The starting design was a 126-residue nanobody modelled against thioredoxin from Acinetobacter.

Target: MNTVTEYNENNFQDFEHHSGLAVIRFYAHWCTPCVQSKPTFIRLAQQSSNNIKFGQVNIDQSPILTQRYQIYGLPSILFFDHGQIVKRMTGLLTLQQYIQTLEQLELRSEVDSNLNDHQA

Starting design: EVQLVESGGGVVQPGGSLRLSCAASGFTFGDYAMYWYRQAAGIERELIASIDTVGITYYVDSVKGRFTISRDNSENTMYLQMNSLRAEDTGLYYCAKLKVESTPGVVRFLPGGPVWGQGTLVTVSS

Structure prediction before any mutation:
């Protein structure tokens, strides 16, 4: 059900304003490992909770975003929580590596929420 | 081995037009996004437009609607059509290609920034 949304300088605010976890890949069409990794990223999105937003940015179409987020290698995968980067990974990743990372981030989000609950 | 040669600059009145060309050699042109930068005196080079390998374009706000980037992969040439030129468009215009190192699992951007041409001067005289 989840899809991977294409983001650029014109619509990136929709990604930044997501109130939960979000995952974005930076890529280029000429980047061989980026092409190789795309099916795995799509599969991750399809298997993930609808509360997690998934997107991608073509660096050739979005040079300002590429510079802002200091993309020095491709593919680059940035994990956001409430609009803040909480994890960065570069290069080819397996589906299992993606899943483990999201599980760890979901647990961190739950812990942070419980720490704000003074009824412990 | 990679060479980028800009041409087409000149002196033009405000409101005028110029068409810049960037001739590329030493790499597979159609496999790379290409970029136009400009540099006014005393200022760092600024990106103004890009075109990717499938022809999708980007423009900074200051040139959007006035400049058009295009490419002809059979001629290994990129173009910048500049219309409605203003005094603030005066500067040295560079085409650029990213400089990268590819490995099986990652493409890494190399230090020193893009590969540049020599630039072509555009002067919009008042």
């Amino acid at each position: 059900m989840n899809t991977v949304t294409e983001y650029n300088e014109n619509n990136f605010q929709d990604f930044e304003h997501h109130s939960g976890l979000a995952v974005i890949r930076f890529y280029a069409h000429w980047c061989t490992p980026c092409v190789q990794s795309k099916p795995t990223f799509i599969r991750l999105a399809q298997q993930s909770s609808n509360n997690i937003k998934f997107g991608q940015v073509n660096i050739d179409q979005s040079p300002i975003l590429t510079q802002r987020y200091q993309i020095y290698g491709l593919p680059s995968i940035l994990f956001f929580d409430h609009g803040q980067i909480v994890k960065r990974m570069t290069g080819l990743l397996t589906l299992q590596q993606y899943i483990q990372t999201l599980e760890q981030l979901e647990l961190r989000s739950e812990v942070d929420s419980n720490l704000n609950d003074h009824q412990a | 081995e990679v060479q980028l040669v800009e041409s087409g600059g000149g002196v033009v009145q405000p409101g005028g037009s110029l068409r810049l060309s960037c001739a590329a050699s030493g790499f597979t042109f159609g496999d790379y996004a290409m970029y136009w930068y400009r540099q006014a005196a005393g200022i760092e080079r600024e990106l103004i437009a890009s075109i990717d390998t499938v022809g999708i374009t980007y423009y900074v706000d200051s040139v959007k609607g006035r400049f058009t980037i295009s490419r002809d992969n059979s001629e290994n040439t990129m173009y910048l059509q500049m219309n409605s030129l203003r005094a603030e468009d005066t500067g040295l215009y560079y085409c650029a290609k990213l400089k990268v190192e590819s490995t099986p699992g990652v493409v890494r951007f190399l230090p020193g920034g893009p590969v540049w041409g020599q630039g072509t001067l555009v002067t919009v005289s008042s």

Residues were numbered sequentially along each chain, not by an antibody scheme. The binder's CDR3 made backbone hydrogen bonds from Gly105, Val107 and Phe109 to target Leu92, Leu74 and Tyr72, respectively. Binder Leu98 and Val100 lay against target Trp30, while CDR1, CDR2 and framework Leu47 met target Asp60, Gln61 and Pro63. All structures and binding effects were computed, not measured. Each variant was compared with its parent, the best design so far.

The first variant changed phenylalanine 29, which had no steady contact, to leucine, and phenylalanine 109, nestled among target Ile59, Ile71, Tyr72 and Leu74, to isoleucine. Predicted affinity fell sharply, and no reliable binding mode emerged. Losing the ring may have mattered in this background, but neither substitution was isolated.

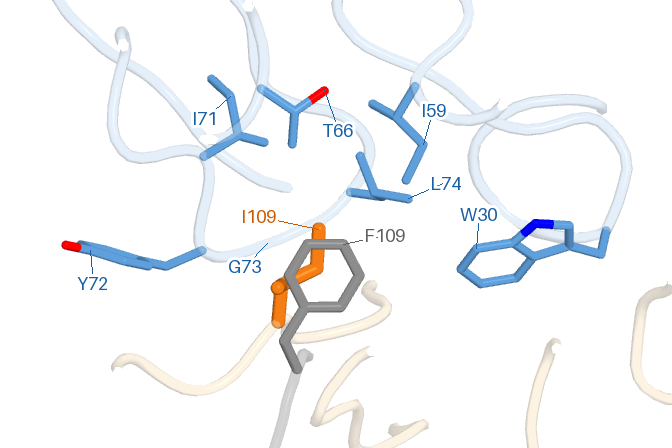
Phenylalanine 109 (gray) to isoleucine (orange), with target residues in blue, including Ile59, Ile71, Tyr72 and Leu74. Throughout, dashed lines are the polar contacts of just the one model drawn; the text goes by what most predictions agree on, which may be fewer bonds.

Serine 50, hydrogen-bonded to the backbone of target Asp60, went to threonine, and threonine 53, grazing target His29 and Trp30, to proline. The pair was expected to help and became the parent. Thr50 only brushed target Asp60, but binder Pro53 and Ala33 now rested on target Trp30, and binder Ile56 on target His29. Better nonpolar cover of the indole may explain the gain.

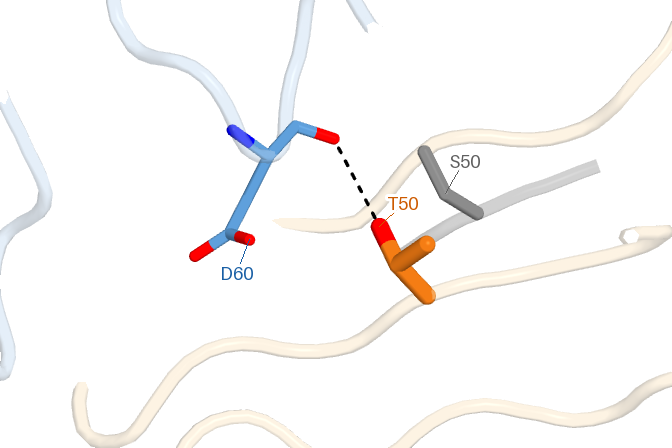
Serine 50 to threonine, beside target Asp60.

Next came isoleucine 56 to histidine and valine 106 to methionine, at positions touching target His29 and Gly91, respectively. Predicted affinity was about unchanged, and the parent stayed. His56 loosened its contact while Met106 also reached target Thr90, so the effects may have cancelled.

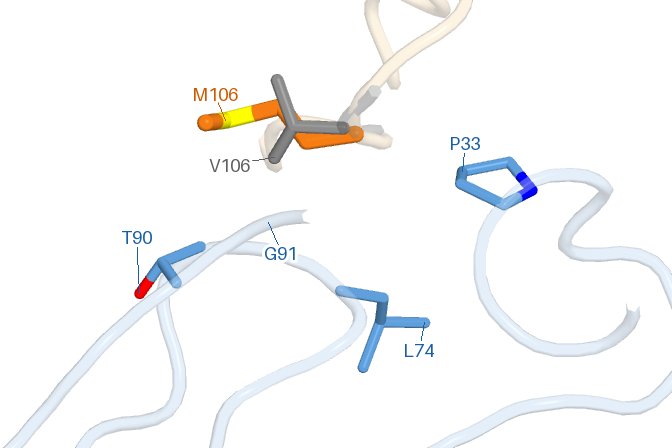
Valine 106 to methionine, near target Thr90 and Gly91.

Threonine 103, at the edge of target Pro33, was changed to arginine, and valine 106, against target Gly91, to proline. This was expected to hurt badly, and the binder could not be placed with confidence. Proline may have distorted the backbone between two hydrogen-bonding neighbours, though the arginine could also be responsible.

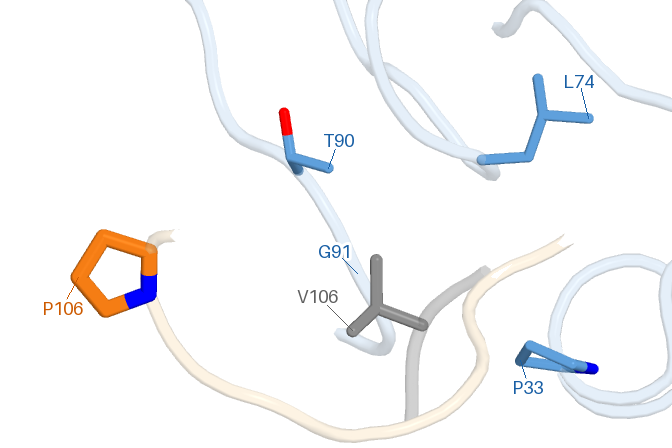
Valine 106 to proline, laid onto the parent's pose near target Thr90 and Gly91.

Tyrosine 35, hydrogen-bonded to target Asp60, went to lysine, and tyrosine 58, lying on target Gln61, to serine. Predicted affinity decreased. Ser58 kept its contact, but Lys35 scarcely reached the aspartate, suggesting that an opposite charge did not replace a well-placed hydroxyl.

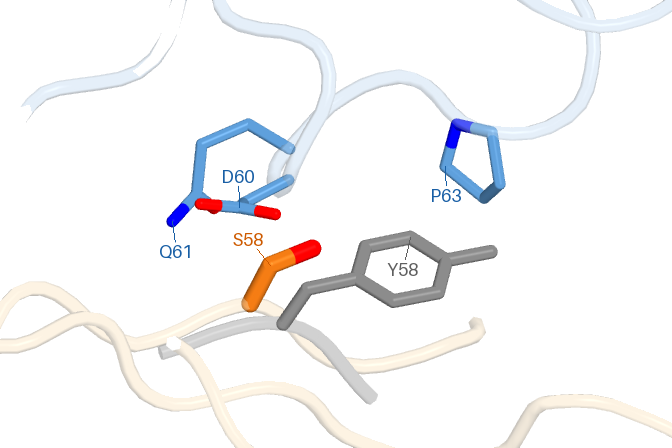
Tyrosine 58 to serine, near target Asp60, Gln61 and Pro63.

Another variant returned proline 53, on target Trp30, to threonine and changed phenylalanine 109, in the hydrophobic patch around target Ile71, to isoleucine. Predicted affinity dropped steeply, leaving the pose uncertain. Weakening two nonpolar contacts together may have been too costly.

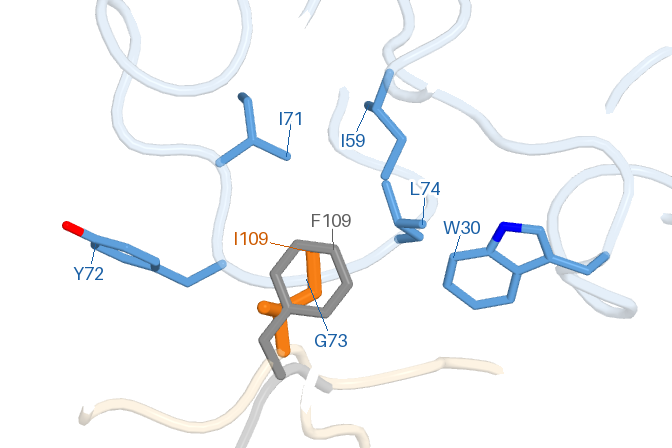
Phenylalanine 109 to isoleucine, among target Ile59, Ile71, Tyr72 and Leu74.

Aspartate 31 to proline and valine 100 to leucine altered two residues that skimmed target Trp30 in this parent. Together they were expected to hurt. Leu100 pressed against the tryptophan while binder Val107 lost it, so one contact may simply have displaced another.

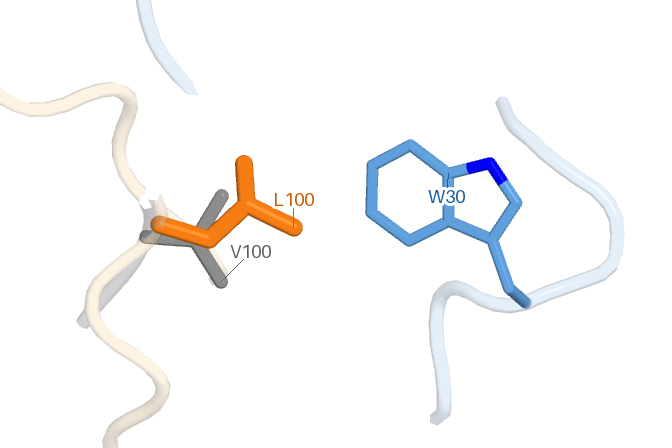
Valine 100 to leucine, beside target Trp30.

Alanine 33, against target Trp30, went to aspartate, and tyrosine 58, against target Gln61, to lysine. A large decrease in predicted affinity followed, with no dependable pose. A carboxylate near the target's indole and Asp60 would plausibly be unfavorable, although the lost tyrosine could have contributed.

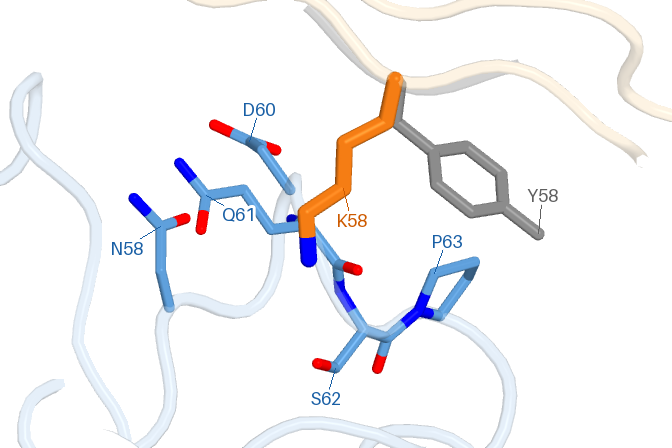
Tyrosine 58 to lysine, laid onto the parent's pose near target Gln61 and Pro63.

Glycine 105, whose backbone bonded to that of target Leu92, was changed to asparagine alone. Predicted affinity increased, and this variant became the parent. Asn105 kept the hydrogen bond and also settled against the leucine, probably supplying contact that glycine, without a side chain, could not.

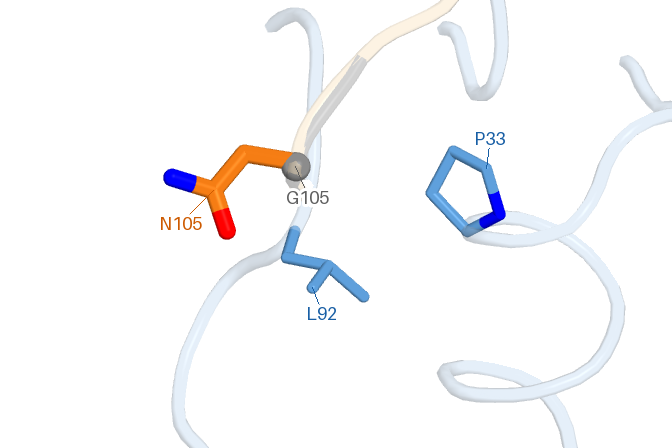
Glycine 105 to asparagine, near target Pro33 and Leu92.

Threonine 50, by now bonded to the backbone of target Asp60, was returned to serine, and phenylalanine 109, still in its hydrophobic patch, changed to isoleucine. The combination was expected to help and was carried forward. Ile109 kept the backbone bond and packing with target Tyr72, while Ser50 only grazed target Asp60. Binder Val106 gained target Gly73, and binder Val107 left target Trp30. These contacts did not clearly explain the gain. Both earlier Ile109 variants lacked binder Pro53 and Asn105, so context may have mattered.

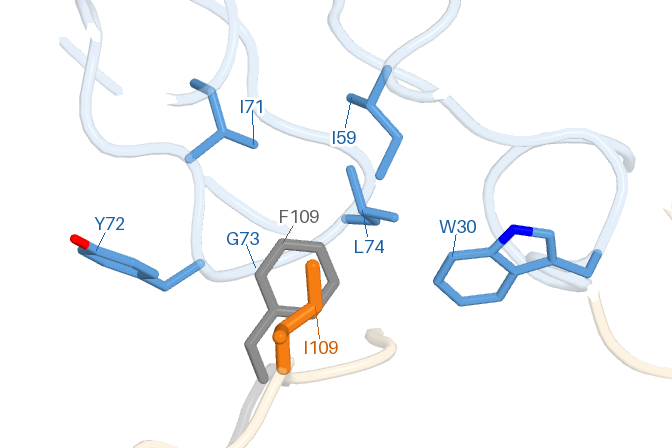
Phenylalanine 109 to isoleucine, near target Ile71, Tyr72 and Gly73.

Phenylalanine 29, still without steady contact, went to leucine, and asparagine 105, bonded to target Leu92, to arginine. Predicted affinity decreased greatly, although Arg105 added a hydrogen bond to that leucine's backbone and binder Val107 regained target Trp30. The contacts offered no clear reason; Leu29 may have disturbed the internal support of CDR1.

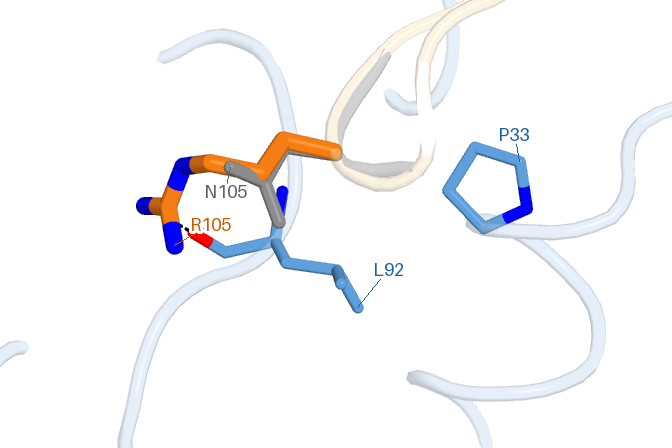
Asparagine 105 to arginine, near target Pro33 and Leu92.

Arginine 108, in glancing contact with target Tyr72 and Gly73, was changed to tyrosine. Predicted affinity held roughly steady, and the parent was retained. Tyr108 was equally peripheral, which probably explains the tolerance.

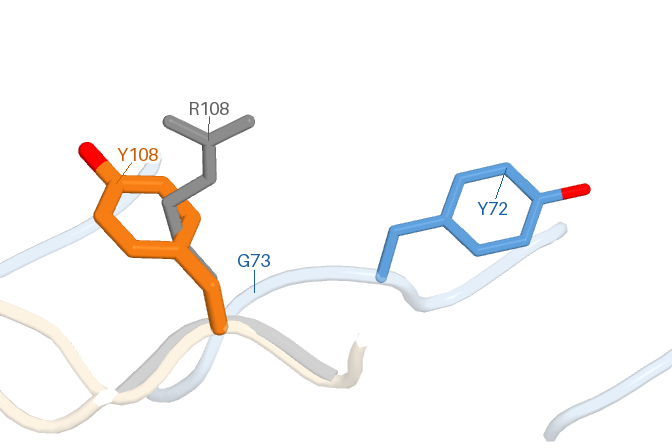
Arginine 108 to tyrosine, beside target Tyr72 and Gly73.

Aspartate 31, at the fringe of target Trp30, went to isoleucine, and valine 107, against target Cys31 and Pro33, to leucine. The pair was expected to hurt severely. Leu107 kept its backbone bond and touched target Trp30, Cys31 and Leu74, but no longer Pro33. The longer side chain may have fitted poorly, though it was not tested alone.

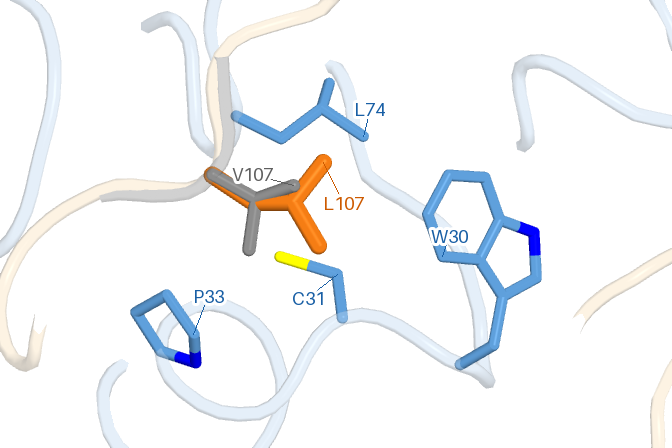
Valine 107 to leucine, among target Trp30, Cys31, Pro33 and Leu74.

Aspartate 31 to tyrosine then altered only that marginal neighbour of target Trp30. Predicted affinity went down. Tyr31 made similarly faint contact, leaving the loss unexplained; the aspartate may have mattered through charge or loop shape.

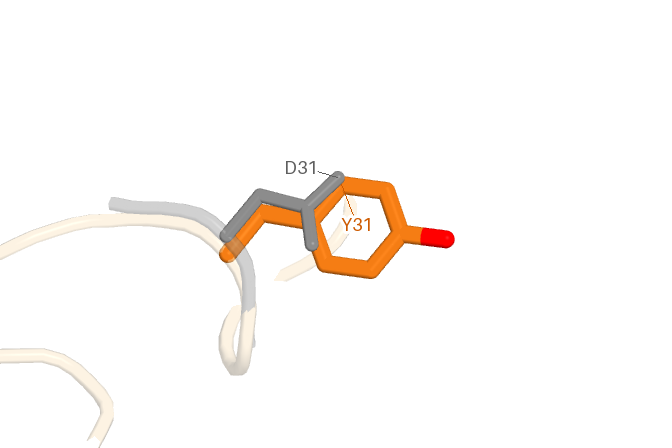
Aspartate 31 to tyrosine, with no target residue close enough to draw.

Tyrosine 32, brushing target Trp30, was changed to asparagine, and isoleucine 109, on target Tyr72, back to phenylalanine. This variant was expected to hurt. Phe109 recovered its broad hydrophobic contacts, but Asn32 made no steady contact and binder Val106 lost target Gly73. Either the ring shifted CDR3 unfavorably or Tyr32 was missed, or perhaps both.

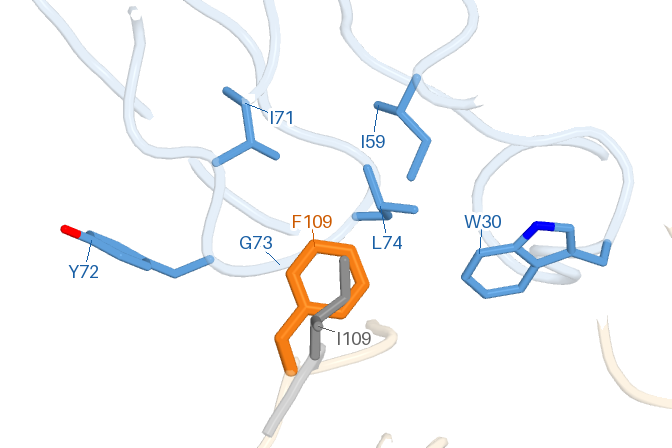
Isoleucine 109 to phenylalanine, among target Ile59, Ile71, Tyr72 and Leu74.

Tyrosine 58, spanning target Gln61 and Pro63, went to serine, and leucine 98, on target Trp30, to isoleucine. Predicted affinity fell far below the parent's. Ile98 kept its contact, but Ser58 lost target Pro63 and hardly reached Gln61, whose hydrogen bond with the backbone of binder Thr57 disappeared. The missing ring seemed the likelier cause.

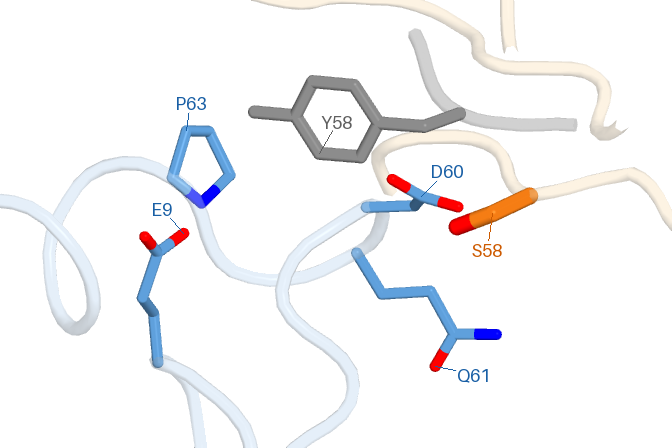
Tyrosine 58 to serine, near target Gln61 and Pro63.

Isoleucine 56, lightly touching target His29 and Gln61, was changed to tryptophan, and leucine 98, on target Trp30, to arginine. Predicted affinity decreased sharply. Yet Trp56 lay against target His29, and Arg98 kept target Trp30 while forming a salt bridge with target Asp60. Crowding or the cost of burying a charge may have outweighed these gains.

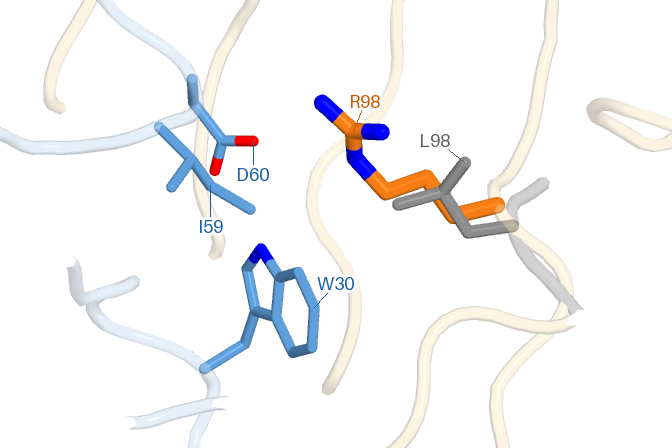
Leucine 98 to arginine, near target Trp30, Ile59 and Asp60.

Aspartate 31, skimming target Trp30, and arginine 108, skimming target Tyr72 and Gly73, were each changed to glutamate. The substitutions were expected to hurt greatly. Both residues stayed peripheral, while binder Thr57 lost its bond to target Gln61 and binder Val107 regained target Trp30. The more negative charge or a shifted pose may have been responsible.

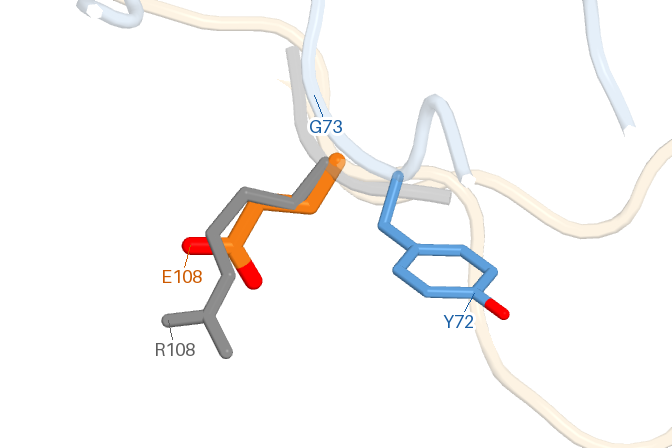
Arginine 108 to glutamate, beside target Tyr72 and Gly73.

The best design overall was the tenth variant, which differed from the start by threonine 53 to proline, glycine 105 to asparagine and phenylalanine 109 to isoleucine. Its predicted affinity was far above the start's, and its interface was modelled with confidence.

Final design: EVQLVESGGGVVQPGGSLRLSCAASGFTFGDYAMYWYRQAAGIERELIASIDPVGITYYVDSVKGRFTISRDNSENTMYLQMNSLRAEDTGLYYCAKLKVESTPNVVRILPGGPVWGQGTLVTVSS

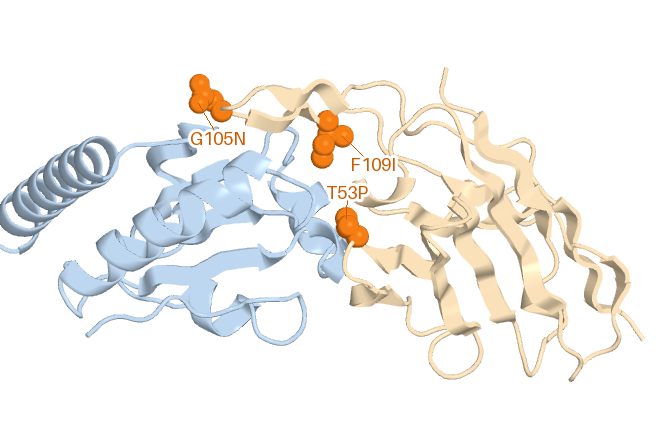
The final complex, with the target pale blue, the binder pale orange and side chains that differ from the start as orange spheres.

Against this target, the predictions favored a CDR3 whose backbone bonded to target Leu92, Leu74 and Tyr72, with asparagine at 105, compact valines at 106 and 107 and, in this background, isoleucine at 109. They favored nonpolar cover of target Trp30 by binder Pro53, Leu98 and Val100. On the neighbouring helix, they favored binder Tyr35 hydrogen-bonding to target Asp60, the backbone of binder Thr57 bonding to target Gln61, and the ring of binder Tyr58 across target Gln61 and Pro63.

Mostly from paired substitutions, the predictions argued against replacing binder Phe29, Asp31 or Tyr58, and against charges at 33, 35 or 98, proline at 106, leucine at 107 and glutamate at 108. An added contact, hydrogen bond or salt bridge was no guarantee of higher predicted affinity.